# Residue replacements in a minibinder against a MADF domain-containing protein

Target, a MADF domain-containing protein from Araneoidea spiders (possibly a single domain of it): MINSETLIALVHSNPELWDVGNMNYPNKSRRLKAWVCIAEKLGVTVEAAKSRWTNLRDLFRRELKKTLRMVKETGDPNAHEPRWRHFKSMLYLKDQMAKYETANCLQYDESLYPQTILGEP

Starting binder, 77 residues: SEEEKRRLGRQFYPAMREIGRANPGYSSDQLADLLYERARELAAAAGIERSEDRLKMYANILVLVWLYVPDDEEAAQ

Structure prediction before any mutation:
Amino acid sequence: MINSETLIALVHSNPELWDVGNMNYPNKSRRLKAWVCIAEKLGVTVEAAKSRWTNLRDLFRRELKKTLRMVKETGDPNAHEPRWRHFKSMLYLKDQMAKYETANCLQYDESLYPQTILGEP
Amino acid sequence: SEEEKRRLGRQFYPAMREIGRANPGYSSDQLADLLYERARELAAAAGIERSEDRLKMYANILVLVWLYVPDDEEAAQ
Repeated sequence: MINSETLIALVHSNPELWDVGNMNYPNKSRRLKAWVCIAEKLGVTVEAAKSRWTNLRDLFRRELKKTLRMVKETGDPNAHEPRWRHFKSMLYLKDQMAKYETANCLQYDESLYPQTILGEP
Repeated sequence: SEEEKRRLGRQFYPAMREIGRANPGYSSDQLADLLYERARELAAAAGIERSEDRLKMYANILVLVWLYVPDDEEAAQ
């Protein structure tokens, strides 16, 4: 079982894995080297670490998008507080995720996104 | 009370706009720091205690709304 908070911190420490502005972001060799290091520290395969990261990033993206829309619509940050336990730990992704979601919202439709609560006990 | 928290929260959005308009070109982190300081002052003035973590989260969320969430009219062009 991968510890999610540890994985989140390890990815944060390797900007080539999340920061589009990093010069090594497109560098496949540097990205693989970073994943190998992360996987070794976690005691798992690279594939397992990457799979877990993809899941966490998707959950964060969904929670962030929902939160931003609700706050924009109401003008009140108390109207929707993110309940997902890793939300604060993943805020370092905020600009990357918020920018991509806004740029891709030309055909926004709420029916395309789940409306159920994303957090689990 | 919930009424007091709602009143406080409604002050954060205009503060975000004021800070964003006054500081063009600032990064999201720079704006969030400024808004956090403003939010702390507003909470203190209202006599409402909010945790540092909660105010920082609110500041980051509001700054992202300011920077990245277009008004519906702009999105409809």

The site was a mostly helical surface of the target, with a nonpolar centre around Leu64, Leu68, Val71 and Phe87. A loop carrying Pro77 and Asn78 bordered it, as did the charged Lys72, Glu81, Lys88, Lys94 and Asp95. The binder laid its third helix across this surface, while helix 1 met the loop and helix 2 reached target Lys94 and Asp95.

All structures and binding effects here were computed, not measured. Each round began from the best design so far, called the parent.

## Round 1: glutamate in place of Arg50

This variant and the parent were predicted to bind about equally. Binder Arg50, in a loop, only grazed target Asn78, and glutamate made no lasting contact. The charge reversal probably mattered little because the position contributed little. The parent stayed.

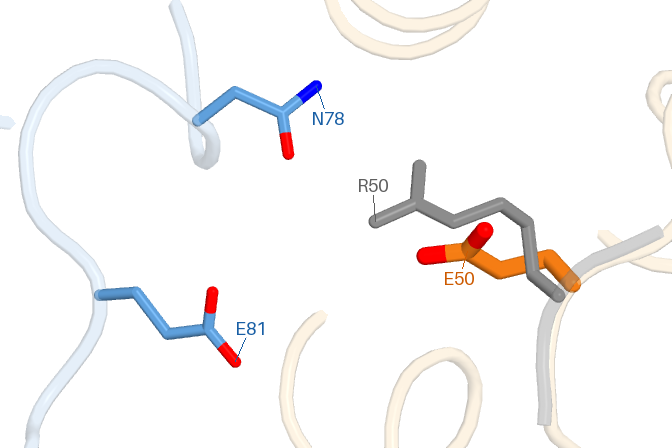
Glutamate (orange) in place of binder Arg50 (gray), with target Asn78 and Glu81 (blue). Each close-up shows one of several predicted models, with close polar atoms joined by dashes; only those that persist from model to model count as bonds in the text.

## Round 2: methionine in place of Leu64

This replacement in binder helix 3 left predicted binding about level and was not kept. Methionine lay against target Leu68 and Lys94 as leucine had, but traded target Ala98 for the target's own Leu64. Elsewhere, binder Met57 lost target Pro82, and binder Arg17 came near the like-charged target Lys72. Gains and losses may have cancelled.

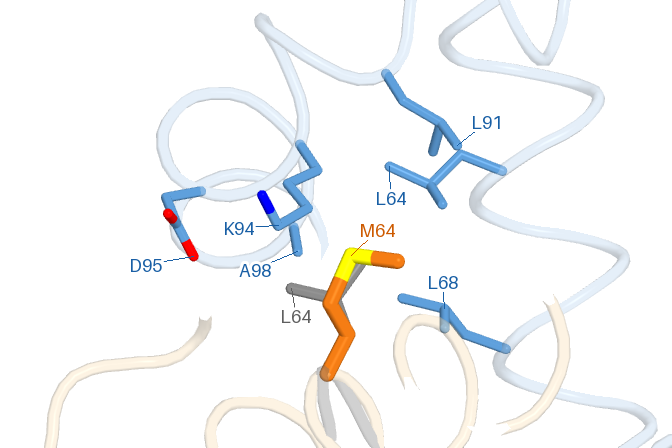
Methionine in place of binder Leu64, with target Leu64, Leu68, Lys94 and Ala98.

## Round 3: arginine in place of Lys5, lysine of Arg54, glutamate of Leu62, glycine of Tyr68

Built from the parent, this variant was the weaker predicted binder and was dropped. It could not be placed reliably on the target. Binder Tyr68 had covered target Asp95, Ala98 and Lys99, which glycine has no side chain to do, and glutamate put a charge where binder Leu62 had met target Pro77. Either could have hurt, but none of the four replacements was isolated here.

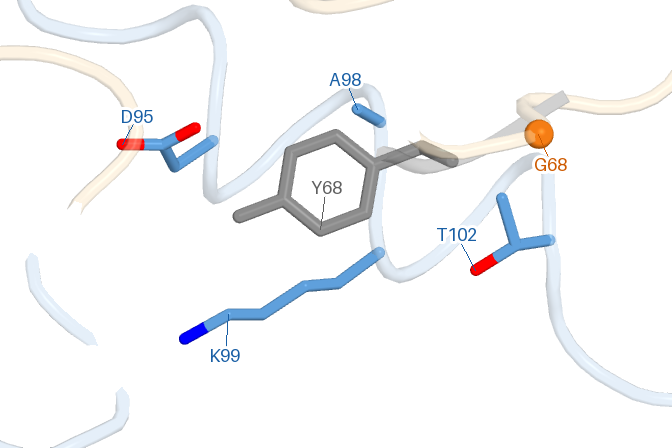
Glycine in place of binder Tyr68, with target Asp95, Ala98, Lys99 and Thr102.

## Round 4: alanine in place of Ile61

With alanine here, predicted affinity fell, and the parent stayed. Binder Ile61, midway along helix 3, had rested on target Thr67, Val71 and Pro82. The variant had no dependable pose, and a lone methyl group was probably too short to reach that surface.

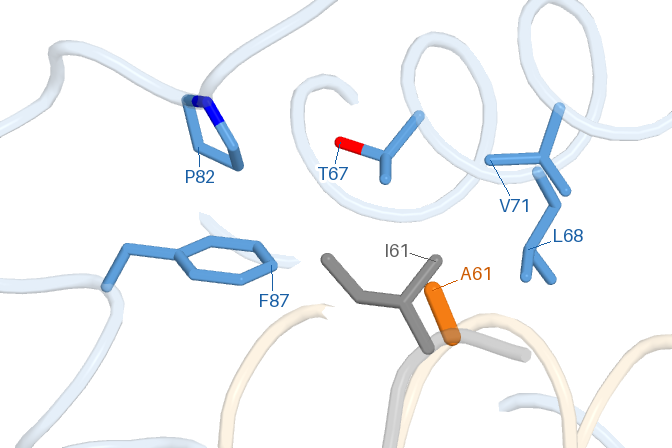
Alanine in place of binder Ile61, with target Thr67, Val71 and Pro82.

## Round 5: methionine in place of Ile61

Against the parent, the methionine variant was predicted to bind tighter, and it became the new parent. Methionine kept target Thr67 and exchanged target Val71 and Pro82 for Leu64, Leu68 and Phe87. Its longer, unbranched chain seemed to fit the nonpolar centre better, enough to offset lost packing of binder Asn60 on target Lys94 and binder Val69 on target Leu68.

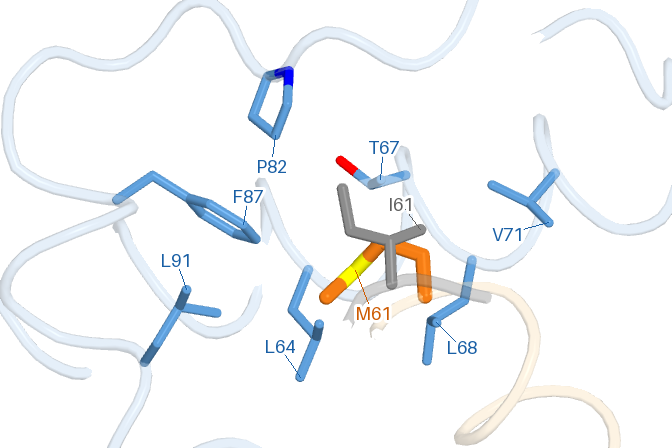
Methionine in place of binder Ile61, with target Leu64, Thr67, Leu68, Val71, Pro82 and Phe87.

## Round 6: histidine in place of Ser28, tryptophan of Asp53, arginine of Met61, isoleucine of Val65

These replacements sent predicted binding far below the parent's and were discarded. No trustworthy complex emerged. Arginine brought a charge to where binder Met61 had met nonpolar side chains, and histidine removed the serine that hydrogen-bonded to target Asp95. Both were plausible causes, though neither was tested alone.

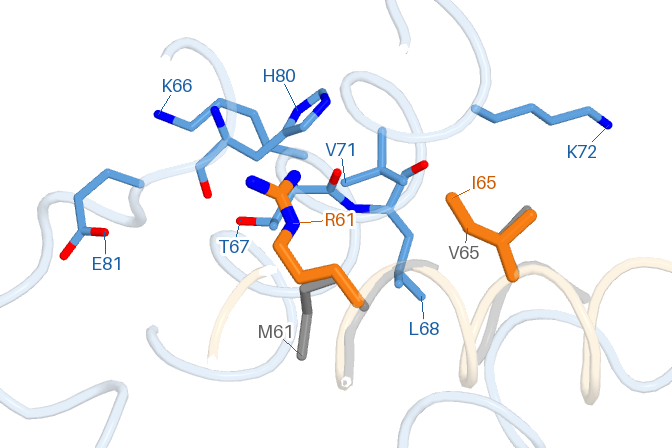
Arginine in place of binder Met61 and isoleucine in place of Val65, laid onto the parent's pose, with target Thr67, Leu68, Val71 and Lys72.

## Round 7: aspartate in place of Ser28

Made from the parent, the aspartate variant was a far weaker binder by prediction and was set aside. Binder Ser28, on helix 2, had hydrogen-bonded to target Asp95, whereas the variant's placement was uncertain. That bond may have needed the exact fit of a small hydroxyl side chain. Aspartate is larger and, when charged, offers no side-chain donor.

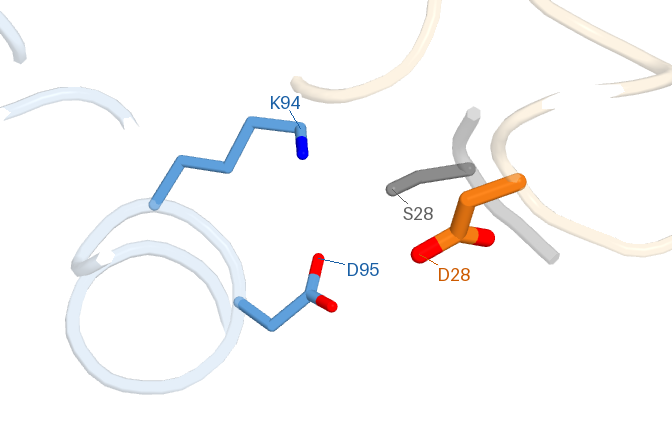
Aspartate in place of binder Ser28, with target Lys94 and Asp95.

## Round 8: alanine in place of Gly9, leucine of Tyr58, aspartate of Leu64, phenylalanine of Val65

As a result of these replacements, computed affinity dropped sharply, and the parent stayed. Binder Leu64 and Val65 had both leaned on target Leu68. Aspartate may have buried a charge there and phenylalanine may have crowded it, but with four changes and no reliable pose, the cause remained open.

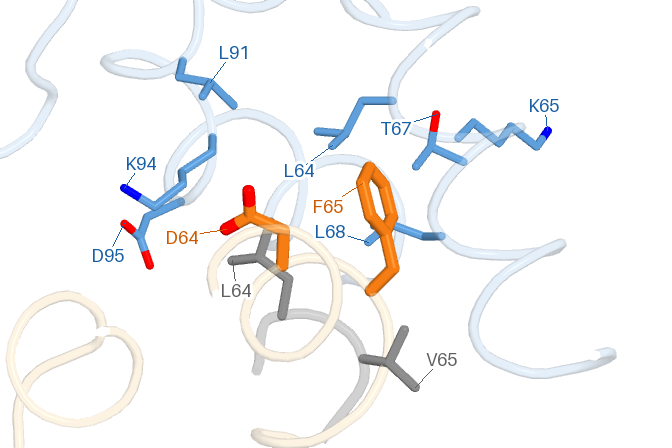
Phenylalanine in place of binder Val65 and aspartate in place of Leu64, laid onto the parent's pose, with target Leu68, Lys94 and Asp95.

## Round 9: phenylalanine in place of Asp29, leucine of Met61, phenylalanine of Leu64, lysine of Asp71

Compared with the parent, this variant was expected to bind far more weakly and was not kept. Its pose was unresolved. It removed the salt bridge from binder Asp29 to target Lys94, reshaped two central packing residues, and set a positive charge near target Lys72. Any of these could have contributed.

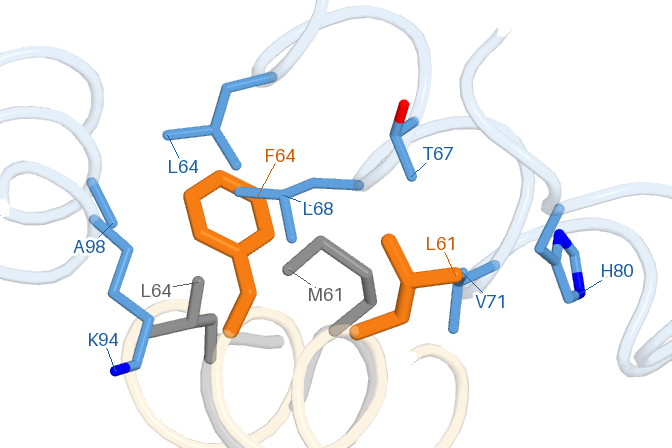
Phenylalanine in place of binder Leu64 and leucine in place of Met61, laid onto the parent's pose, with target Leu64, Thr67, Leu68 and Lys94.

## Round 10: tryptophan in place of Arg54, glycine of Met57, serine of Val69, histidine of Asp71

With this set on the binder, modelled binding went far down, and the parent was retained. The variant found no convincing placement. Binder Met57 had the broadest contact of the four, spanning target Pro82, Phe87, Lys88 and Leu91. Glycine would erase that packing and could loosen helix 3, making it a likely but unproven cause.

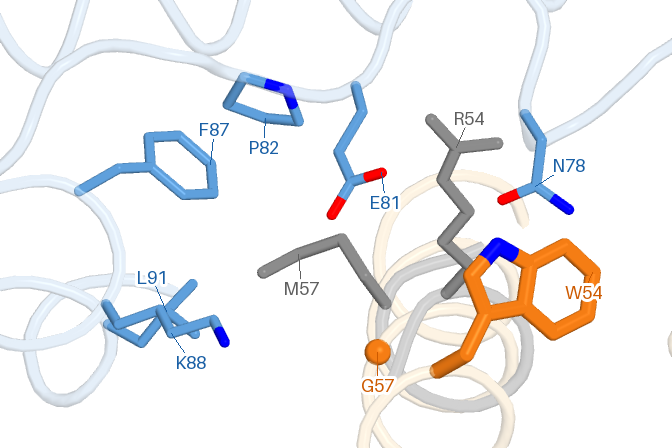
Glycine in place of binder Met57 and tryptophan in place of Arg54, with target Glu81, Pro82, Phe87, Lys88 and Leu91.

## Round 11: alanine in place of Pro14, glutamine of Tyr58, tyrosine of Asn60, methionine of Leu67

This variant was by far the stronger predicted binder, and all four replacements were carried forward. Binder Asn60 had only brushed target Lys94, but tyrosine packed against it and target Leu91, its ring plausibly suiting the hydrocarbon parts of both. Binder Gln58 kept its predecessor's contact with target Pro77 and added a hydrogen bond to target Asn78.

Binder Met67 just reached target Asp95, and binder Val69 regained target Leu68. Binder Ala14 made no steady contact, though removing a proline may have stabilised helix 1. The credit belonged to the set.

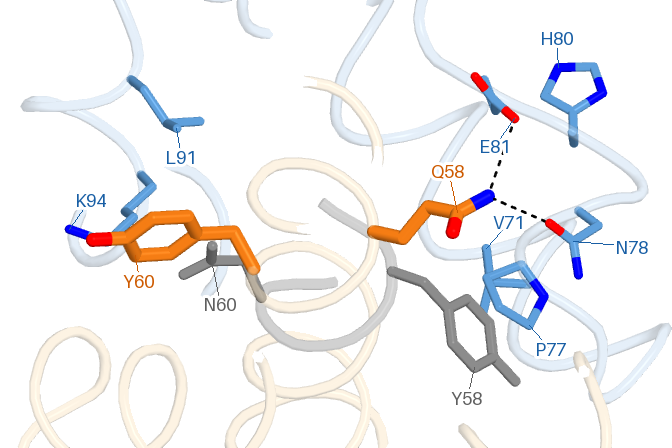
Glutamine in place of binder Tyr58 and tyrosine in place of Asn60, with target Pro77, Asn78, Leu91 and Lys94.

## Round 12: tyrosine in place of Met61

Tyrosine lowered predicted affinity, so methionine stayed. The ring kept target Thr67 and Phe87 and picked up target Leu68 and Pro82, but lost target Leu64. Binder Met57 also lost target Pro82, and binder Arg50 lost a hydrogen bond to target Asn78. The rigid ring may have disturbed its neighbours where methionine could bend to fit.

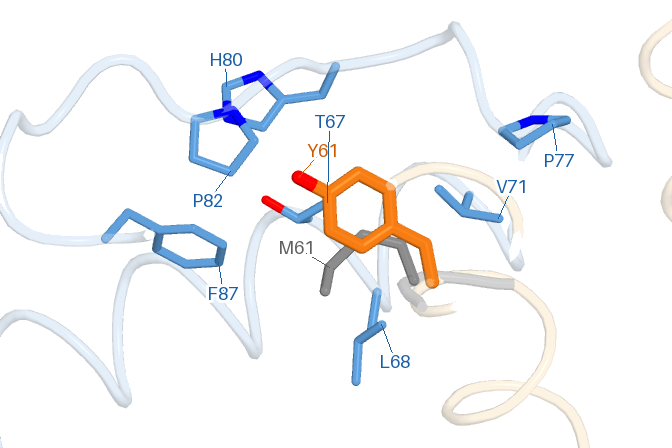
Tyrosine in place of binder Met61, with target Thr67, Leu68, Pro82 and Phe87.

## Round 13: tyrosine in place of Ser28

Beside the parent, this variant was predicted to bind much more weakly and was dropped. It gave no dependable complex. Tyrosine has a hydroxyl too, but probably held it too far out to reproduce serine's bond with target Asp95.

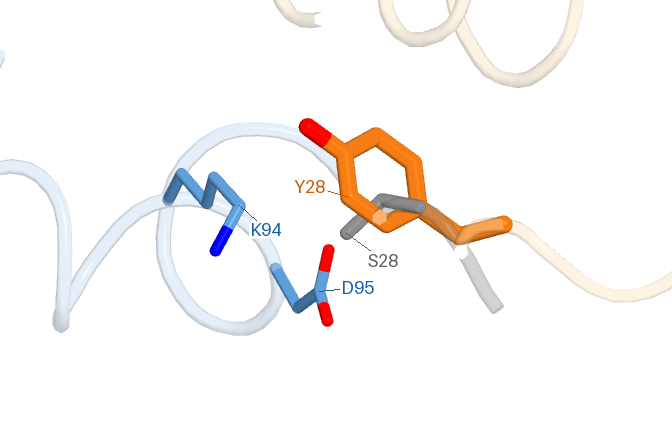
Tyrosine in place of binder Ser28, with target Lys94 and Asp95.

## Round 14: glutamate in place of Leu8, serine of Leu62, isoleucine of both Val65 and Tyr68

These changes took computed binding far below the parent's and were not kept. The pose was uncertain. Binder Leu8 had made no steady target contact, but the other three had met target Pro77, Val71 and Asp95, respectively. Altered packing along helix 3 and the loss of tyrosine's hydrogen bond may have acted together.

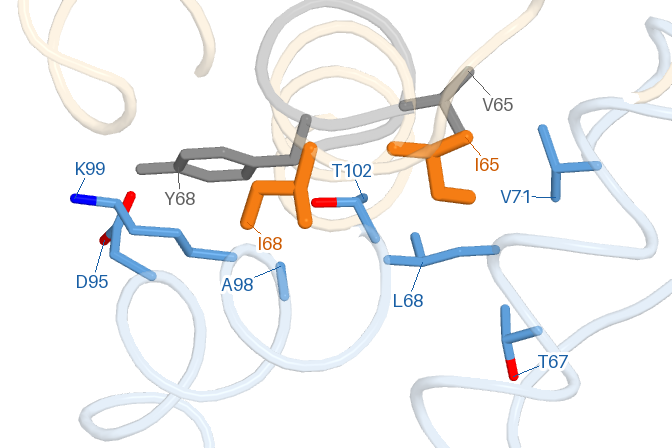
Isoleucine in place of binder Tyr68 and Val65, laid onto the parent's pose, with target Leu68, Val71, Asp95, Ala98 and Lys99.

## Round 15: arginine in place of Lys5

Derived from the parent, the arginine variant was the weaker predicted binder, and lysine stayed. The backbone hydrogen bond between binder Lys5, on helix 1, and target Asn78 gave way to simple packing, and binder Val69 lost target Leu68. Although the charge was conserved, the bulkier group may have shifted how the binder sat.

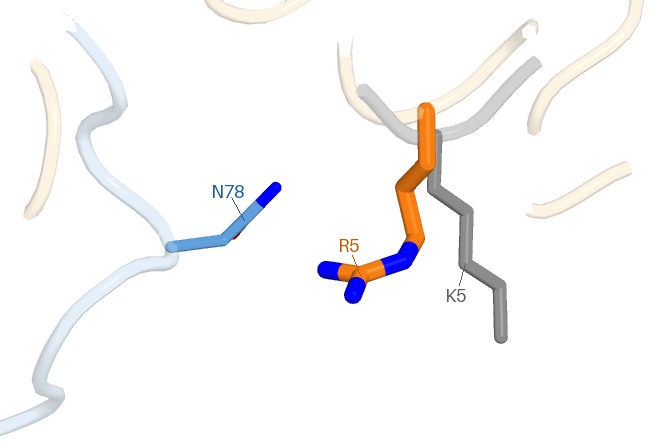
Arginine in place of binder Lys5, with target Asn78.

## Round 16: asparagine in place of Ser28

As a result of this replacement, predicted affinity fell steeply, and the parent stayed. No reliable pose remained. Asparagine is neutral and can donate hydrogen bonds, yet it did not stand in for serine at target Asp95. Together with aspartate and tyrosine, it pointed to size and geometry more than charge.

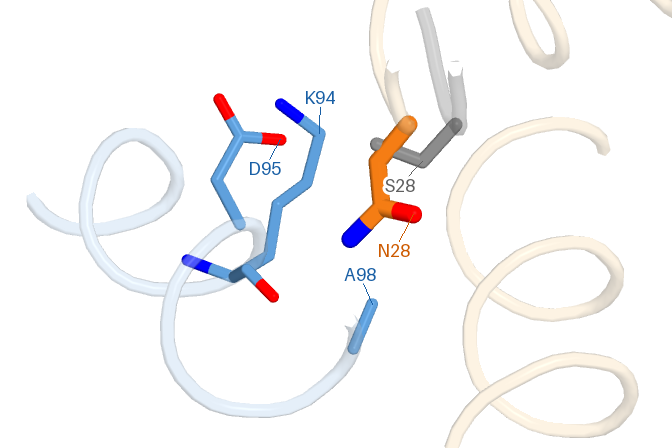
Asparagine in place of binder Ser28, with target Lys94, Asp95 and Ala98.

## Round 17: arginine in place of Tyr13, aspartate of Leu64, leucine of Tyr68, threonine of Val69

Relative to the parent, this variant was modelled as binding far more weakly and was discarded. It could not be positioned with confidence. Charged or polar groups replaced side chains resting on target Leu68 and Val71, and leucine could not supply tyrosine's hydrogen bond to target Asp95. Both changes probably cost something, in unknown shares.

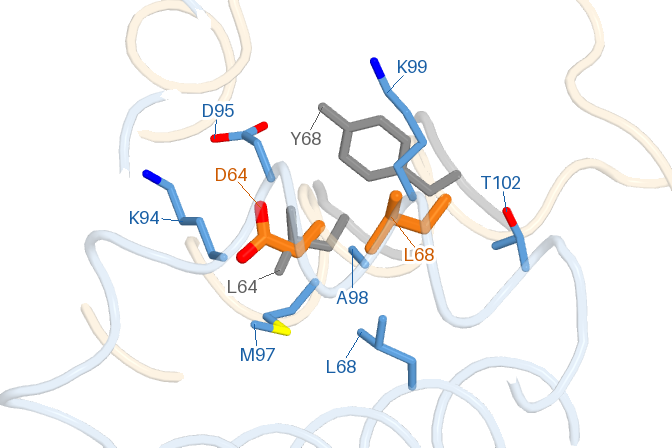
Leucine in place of binder Tyr68 and aspartate in place of Leu64, laid onto the parent's pose, with target Leu68, Lys94, Asp95 and Ala98.

## Round 18: methionine in place of Ala39

Methionine on binder helix 2 raised predicted binding above the parent's and was kept. Neither residue made steady contact with the target, so the contacts did not explain the gain. An effect on the binder's own fold was one possibility.

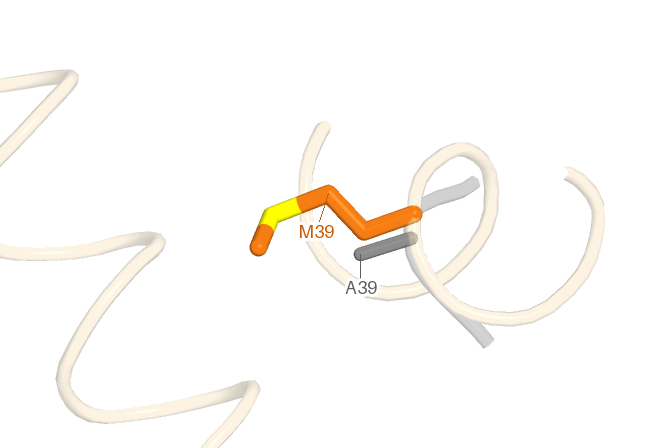
Methionine in place of binder Ala39, with no target residue near enough to draw.

## The resulting design

The best design came from round 18 and was predicted to bind far better than the start. It carried Ala14, Met39, Gln58, Tyr60, Met61 and Met67.

Final binder: SEEEKRRLGRQFYAAMREIGRANPGYSSDQLADLLYERMRELAAAAGIERSEDRLKMQAYMLVLVWMYVPDDEEAAQ

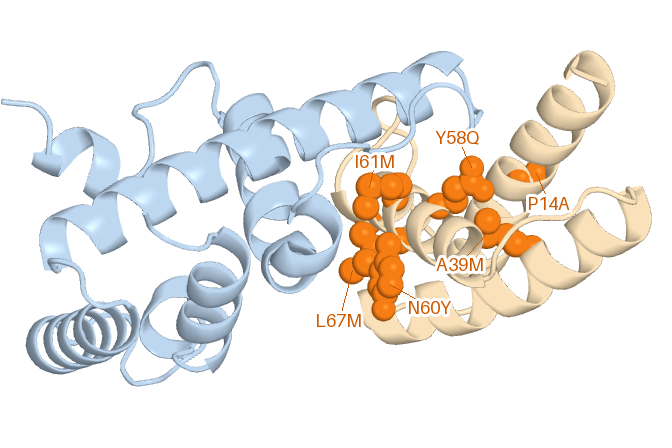
The whole final complex, with the target pale blue, the binder pale orange and side chains that differ from the start as orange spheres.

## What this target wants from a binder

The predictions favored a largely nonpolar face on binder helix 3, made of Met57, Tyr60, Met61, Leu62, Leu64, Val65 and Tyr68. Position 61 did best with a long, flexible side chain reaching target Leu64 and Phe87: methionine outranked isoleucine and tyrosine, and alanine fell below isoleucine. Binder position 64 accepted leucine or methionine. Support for binder Gln58 and Tyr60 came only as part of a group, and the benefit of Met39 went unexplained.

At the rim, the predictions strongly favored a small hydroxyl, binder Ser28, opposite target Asp95, and preferred lysine to arginine at binder position 5. In the final model, binder Asp29, Asp53, Arg54 and Asp71 paired with target Lys94, Lys88, Glu81 and Lys72, respectively, though none was tested alone.

The clearest thing to avoid was a larger residue at binder position 28. On the less certain evidence of combined replacements, the predictions also disfavored charges on the nonpolar face, glycine at binder position 57, and the loss of binder Tyr68.